Designing a nanobody against a DNA alkylation repair enzyme

A tryptophan on a helix is the landmark of this site on the DNA alkylation repair enzyme from Aerococcus viridans. It shares the surface with two adjacent phenylalanines and many lysines and arginines.

Target sequence: MDALVKTIGYLVHKNPGLKSEMVAWSLSDNIWLKRTSMIHQLGMKGQTDTILLAETCENCLHTDEFFINKGMGWILRDYAKTNQTWVENFLKNHESDLSNLTWREATKYFYLEKNQI

Starting nanobody (VHH): DVQLVESGGGLVQPGGSLRLSCAASGRTFSKYDNGWFRQAPGKEREFVVAIDRDGFTMDAVSLEGRFTISRDNAKNTVYLQINSLRPEDTAVYYCASFREEVDDGSGGFEQEYYWGQGTLVTVSS

Structure prediction before any mutation:
Amino acid sequence: MDALVKTIGYLVHKNPGLKSEMVAWSLSDNIWLKRTSMIHQLGMKGQTDTILLAETCENCLHTDEFFINKGMGWILRDYAKTNQTWVENFLKNHESDLSNLTWREATKYFYLEKNQI
Amino acid sequence: DVQLVESGGGLVQPGGSLRLSCAASGRTFSKYDNGWFRQAPGKEREFVVAIDRDGFTMDAVSLEGRFTISRDNAKNTVYLQINSLRPEDTAVYYCASFREEVDDGSGGFEQEYYWGQGTLVTVSS
């Protein structure tokens, strides 16, 4: 599974038509496909498609599935190394919908105050 | 090259408590997140509780706080304390160790997932 993630990321980057498949995977009932739809952009740094990243993560909200929520946290943590402001805005915009696991994983290398009611 | 071995399972009465252990060999836990999962007969494996490498814990909401994870890095051991045991907690309990990193220099990354063989917990009246 994980060896394929890097290969999928490369293929989607080289073949933008495959981005619609990543969106479809993010809407799947399959946990592995949902997770991959988000983490296929690991390591892309400045080449990250933030529209695709936002959409796939948004489609994967509202679940208690550990590996989906942990994967979302991972891609956000990774991308924050390149564009921390984008990730902060994403986290704040979805604060009420994000799992605590995703928030914790995404903010491992920077501080972002959670708004408490 | 990491091996996880669970122990401490057995037969217990409802309302009792049990402590499971998960010993690691091969590598230290200091760079890993750890978790406990369980699988009851005829059901899918489900998340119970996890602890990240910095000590932050989270548990499955449906388990009502009855499950507590702890870790002793010096002993390379992760523990699961189960309180107020119920018959529905009967399952094989699996220890897991996870490492998810991206190497900033090379752009490579490691995705390491290790699972123990499981230990059976049976809760019967």

Nothing here is measured in a lab: both the structures and the outcomes are computed. Numbering runs sequentially along each chain rather than by an antibody scheme.

At the start, the binder's CDR3 loop lies against target W74, its framework aromatics cover target F66 and F67, and acids from all three CDRs meet positive target side chains. Every swap is in the binder, and each trial is compared with the working design, meaning the best so far.

Q: What does D33N+D52N do?

A: The calculation strongly disfavors it. Binder D33 forms a salt bridge with target K70, and binder D52 with target R104 and K108. The variant cannot be placed reliably, but asparagine keeps aspartate's size, which points to lost charge as the cause.

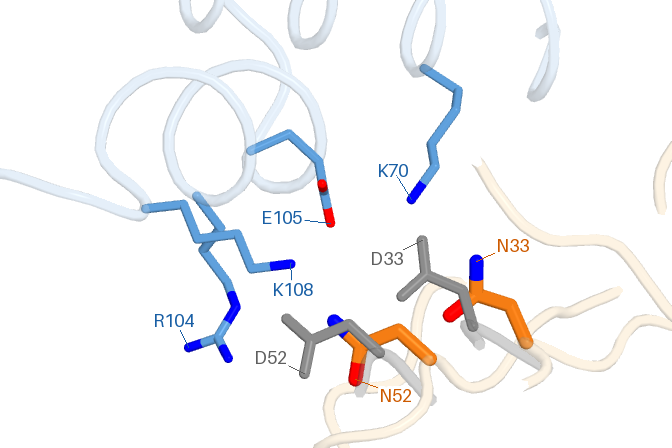
D33N+D52N near target K70, R104, E105 and K108, with old side chains gray, new ones orange and target residues blue. Only one of the repeated predictions is pictured each time, with dashes for its possible hydrogen bonds; the description keeps to bonds found in a majority of the models.

Q: How does D52S+E100D fare?

A: It is strongly disfavored, leaving no trustworthy model of the complex. Binder E100 pairs with target R35 and lies against target K70 and W74. Aspartate may be too short for this, while serine cannot replace the salt bridges of binder D52.

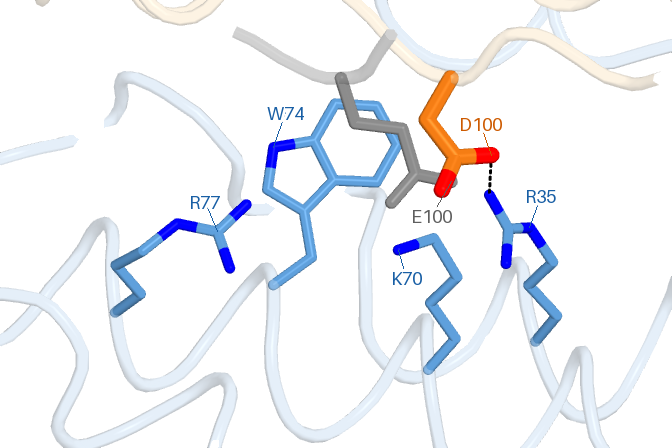
E100D beside target R35, K70, W74 and R77.

Q: What about E100A+D104V?

A: This too is heavily disfavored. The swaps remove the acids that pair with target R35 and K81, a plausible cost, though the binder's placement is too uncertain to show new contacts.

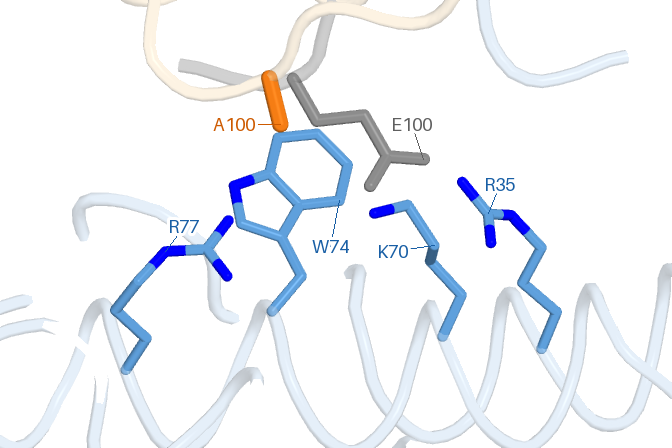
E100A with target R35, K70, W74 and R77.

Q: What happens with D33Y+E100A?

A: It is disfavored by a wide margin. Binder Y33 touches target K70 and hydrogen bonds to target E105, but the salt bridge is gone, and binder A100 finds no lasting partner. The binder shifts toward target D64 and loses its bridges to target K108, suggesting that the original acids help orient it.

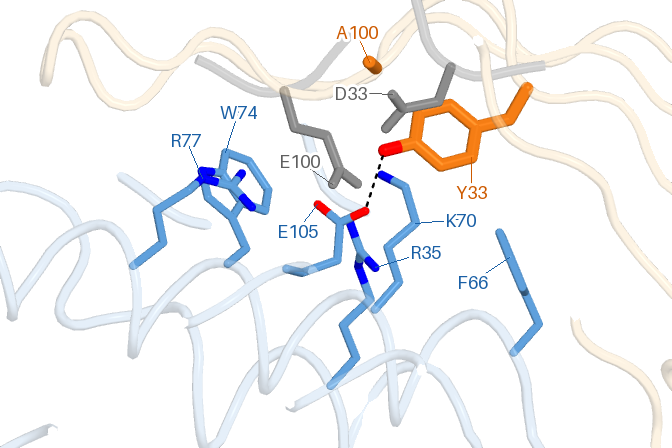
D33Y+E100A among target R35, K70, W74 and E105.

Q: How is E101Y+Q111N judged?

A: The calculation disfavors it. Binder position 101 only grazes target W74 before and after, while binder N111 keeps its contact with that ring and adds a hydrogen bond to target D2. Binder D104 stops packing against target K81, but the contacts offer no clear explanation.

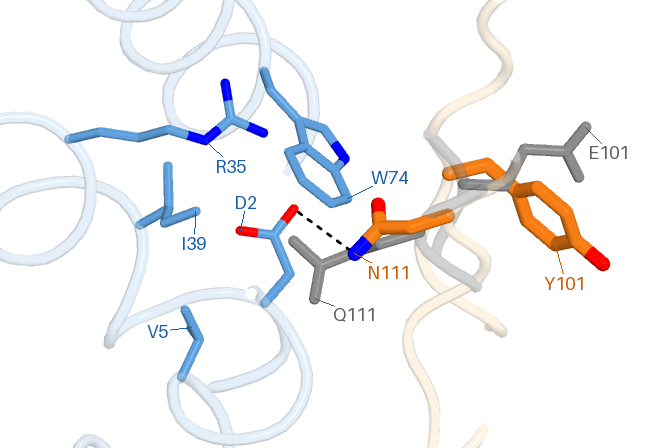
E101Y+Q111N near target D2, R35 and W74.

Q: What comes of R53Q+V102I?

A: The pair is disfavored. Binder I102 touches target L42, W74 and D78 just as valine does, but binder Q53 gives up arginine's hydrogen bond to target Y109. Binder D52 and D54 also lose their bridges to target K108, so a disturbed CDR2 may be responsible.

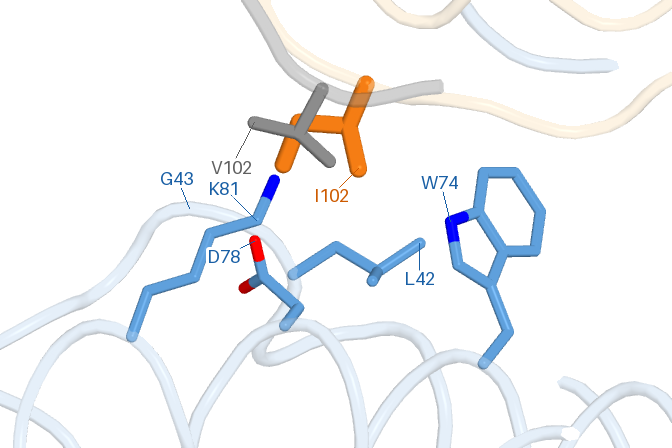
V102I against target L42, W74 and D78.

Q: What does M58L+F109L do?

A: It is favored by the calculation and replaces the starting sequence as the working design. Binder L58 keeps methionine's contact with target L101. Binder L109 retains target K6 and L42 and adds target D2 and V5, while binder G107 gains a backbone hydrogen bond to target K6. The smaller leucine may let CDR3 settle against this helix, although neither swap is tested alone.

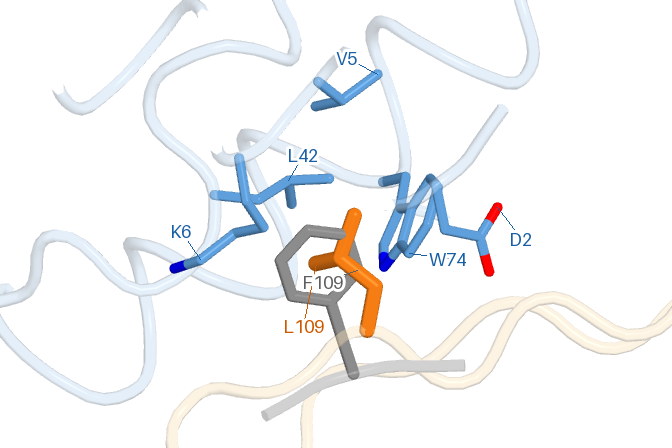
F109L among target D2, V5, K6 and L42.

Q: How does D33E+Q111N compare?

A: It is disfavored. Binder E33 still pairs with target K70, and binder N111 stays against target W74, trading packing on target D2 for a hydrogen bond. The cost may lie elsewhere, since binder D54 loses its bridge to target K108.

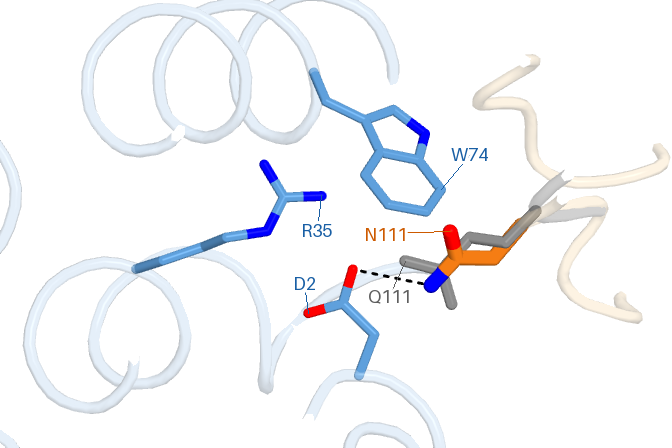
Q111N beside target D2, R35 and W74.

Q: And L58G+L109F?

A: The calculation disfavors this pair. Glycine has no side chain to rest on target L101, and the restored phenylalanine touches target W74 in place of target D2. Binder F37 also loses target F66, so poorer nonpolar packing is a plausible cause.

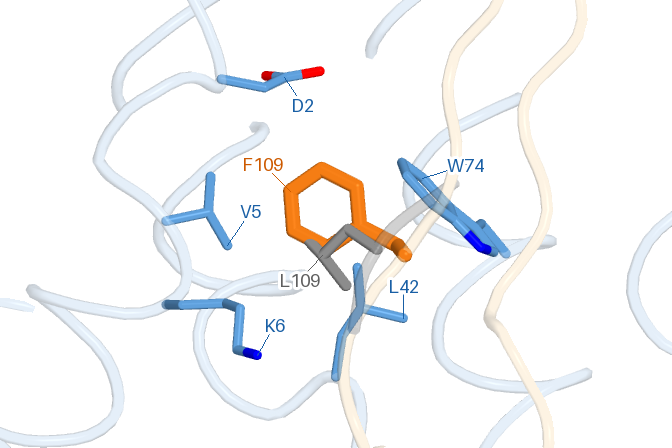
L109F with target D2, V5, K6, L42 and W74.

Q: What is the effect of D54Y+D104Y?

A: It is disfavored. The tyrosines lie against target K108 and K81, where the aspartates form salt bridges. Touching these lysines appears to be a poor substitute for matching their charge.

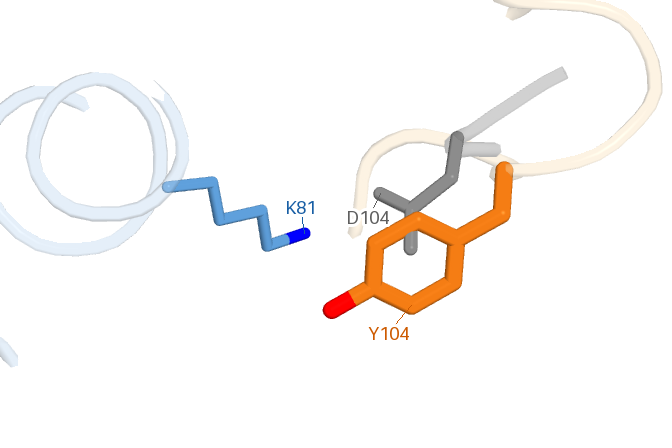
D104Y next to target K81.

Q: How does D52Q+F56I turn out?

A: The calculation disfavors it sharply. Binder I56 stays against target R104, but binder Q52 replaces the bridges to target R104 and K108 with hydrogen bonds to target R104 and E105. Binder D54 and E100 lose bridges too, suggesting a wider disruption of charge pairing.

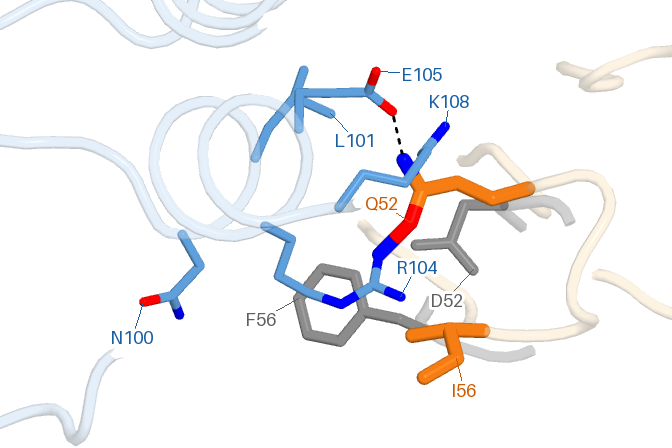
D52Q+F56I near target R104, E105 and K108.

Q: What about F98Y+E101Y?

A: It is strongly disfavored. Binder Y98 keeps target F66 but exchanges target F67 for K70, perhaps because a hydroxyl suits the nonpolar patch poorly. In the working design, binder E101 now pairs with target R77 and K81 and hydrogen bonds to target Y109, all of which tyrosine forfeits.

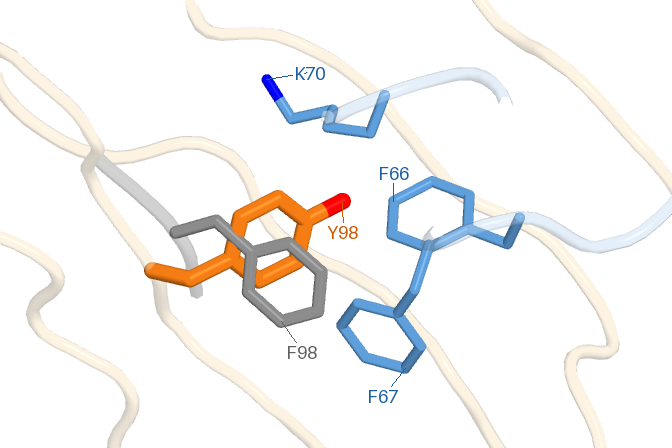
F98Y beside target F66, F67 and K70.

Q: What follows from D33N+L109A?

A: It is heavily disfavored, and no dependable arrangement emerges. Asparagine cannot form the salt bridge to target K70, and alanine is probably too small to cover target V5, K6 and L42.

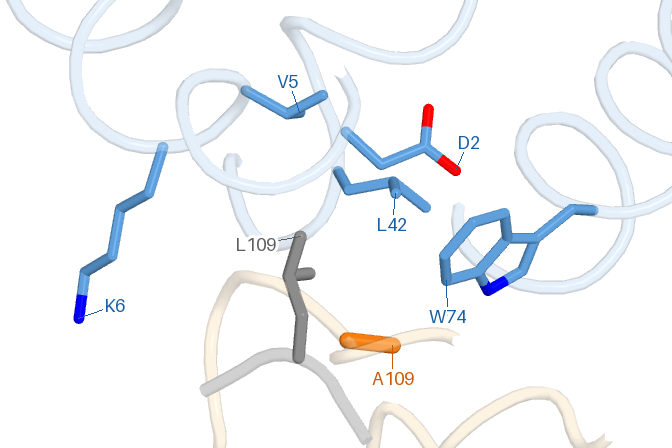
L109A among target D2, V5, K6 and L42.

Q: How does D52W+V102R fare?

A: The calculation strongly disfavors it, again without a reliable placement. Tryptophan puts uncharged bulk where an acid meets target R104 and K108. Arginine brings a long, charged chain to valine's spot against target L42, W74 and D78. Either could spoil the fit.

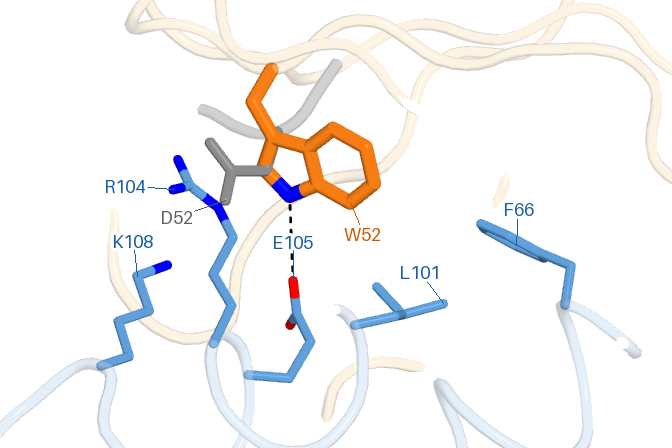
D52W near target F66, R104, E105 and K108.

Q: What happens with D52E+F56L?

A: It is disfavored. Binder E52 preserves the bridges to target R104 and K108, and binder L56 still touches that arginine. Farther away, binder D104 loses a backbone hydrogen bond to target K45 and binder L109 loses target D2, hinting at a small change in seating.

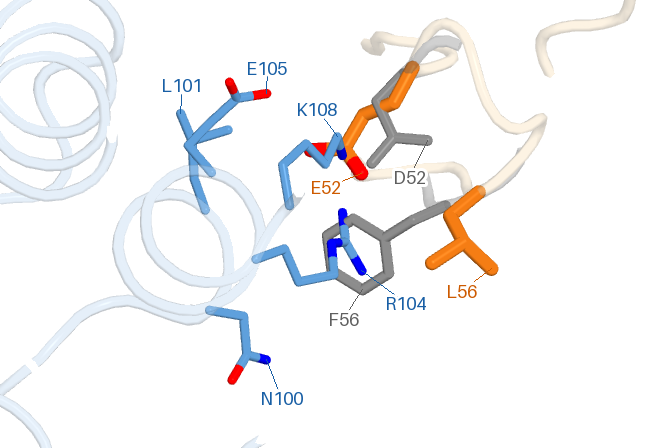
D52E+F56L with target R104, E105 and K108.

Q: What comes of F56Y+L58Y?

A: The calculation favors it, and both swaps join the working design. Binder Y56 rests on target R104 as phenylalanine does. Binder Y58 keeps target L101, extends to target N100 and R104, and hydrogen bonds to the arginine. A ring with a polar tip plausibly suits this mixed surface, though the credit cannot be divided between the swaps.

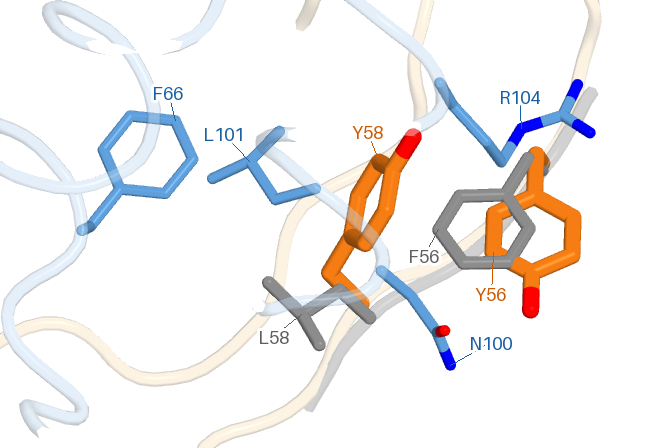
F56Y+L58Y against target N100, L101 and R104.

Q: How is E101D+Q111D judged?

A: It is disfavored. Binder D101 still pairs with target R77, but its hydrogen bond moves from target Y109 to W74. Binder D111 gains a bridge to target R35 yet puts negative charge beside target D2, glutamine's hydrogen bond partner. That repulsion may outweigh the gain.

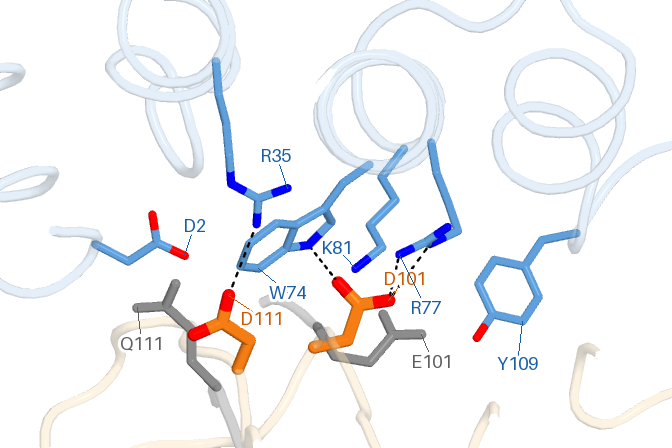
E101D+Q111D among target D2, R35, W74, R77 and Y109.

Q: What does E101D+Y113L do?

A: The calculation disfavors it. Binder D101 keeps the hydrogen bond to target Y109 but switches its bridge from target R77 to K81. Binder L113 merely brushes target F67 and lacks tyrosine's hydrogen bond to target R35, which may explain part of the drop.

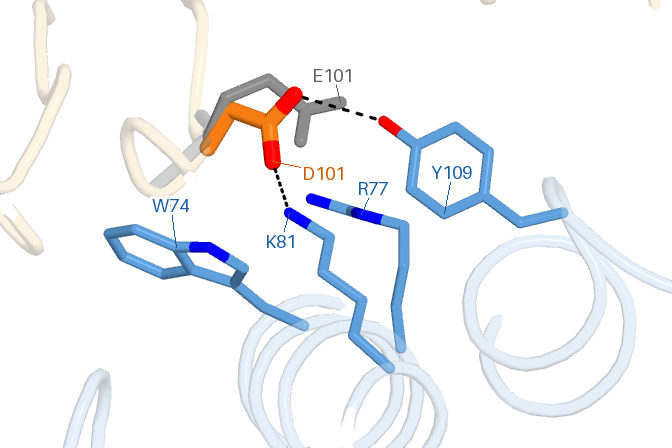
E101D near target W74, R77, K81 and Y109.

The best design overall carries F56Y+M58Y+F109L. The calculation strongly favors it over the start, and its interface is predicted with confidence.

Final sequence: DVQLVESGGGLVQPGGSLRLSCAASGRTFSKYDNGWFRQAPGKEREFVVAIDRDGYTYDAVSLEGRFTISRDNAKNTVYLQINSLRPEDTAVYYCASFREEVDDGSGGLEQEYYWGQGTLVTVSS

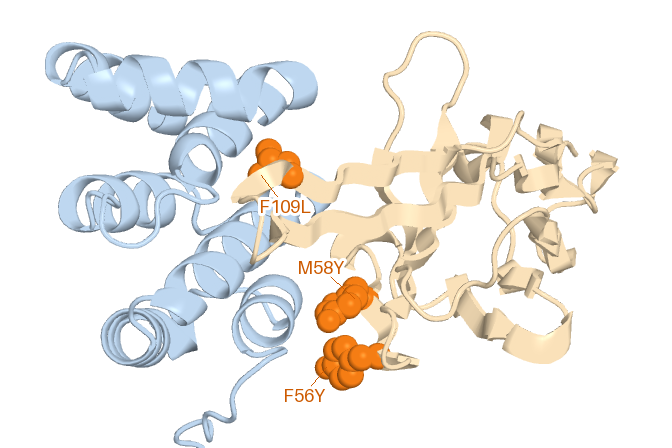
The whole final complex, with the target pale blue, the binder pale orange and the side chains of F56Y+M58Y+F109L as orange spheres.

The predictions favor a binder that meets this target's positive charges with well-placed acids, although paired swaps make each position's role an inference. Binder D33 faces target K70, binder D52 faces target R104 and K108, and binder E100 faces target R35 and K70. Every trial that removes one of these charges is strongly disfavored. Binder D54, E101 and D104 extend the pattern to target K108, R77 and K81.

Between the charges, the favored design covers target F66 and F67 with the binder's aromatic F37, F47, F98 and W115, and sets binder V102 and a neutral Q111 against target W74. The predictions also favor leucine at binder position 109 by target V5 and L42, tyrosines at binder positions 56 and 58 over target R104, and keeping binder R53 and Y113. They argue against neutralizing the acids, changing their length even with charge preserved, shrinking binder position 58 or 109 to glycine or alanine, and placing an acid beside target D2.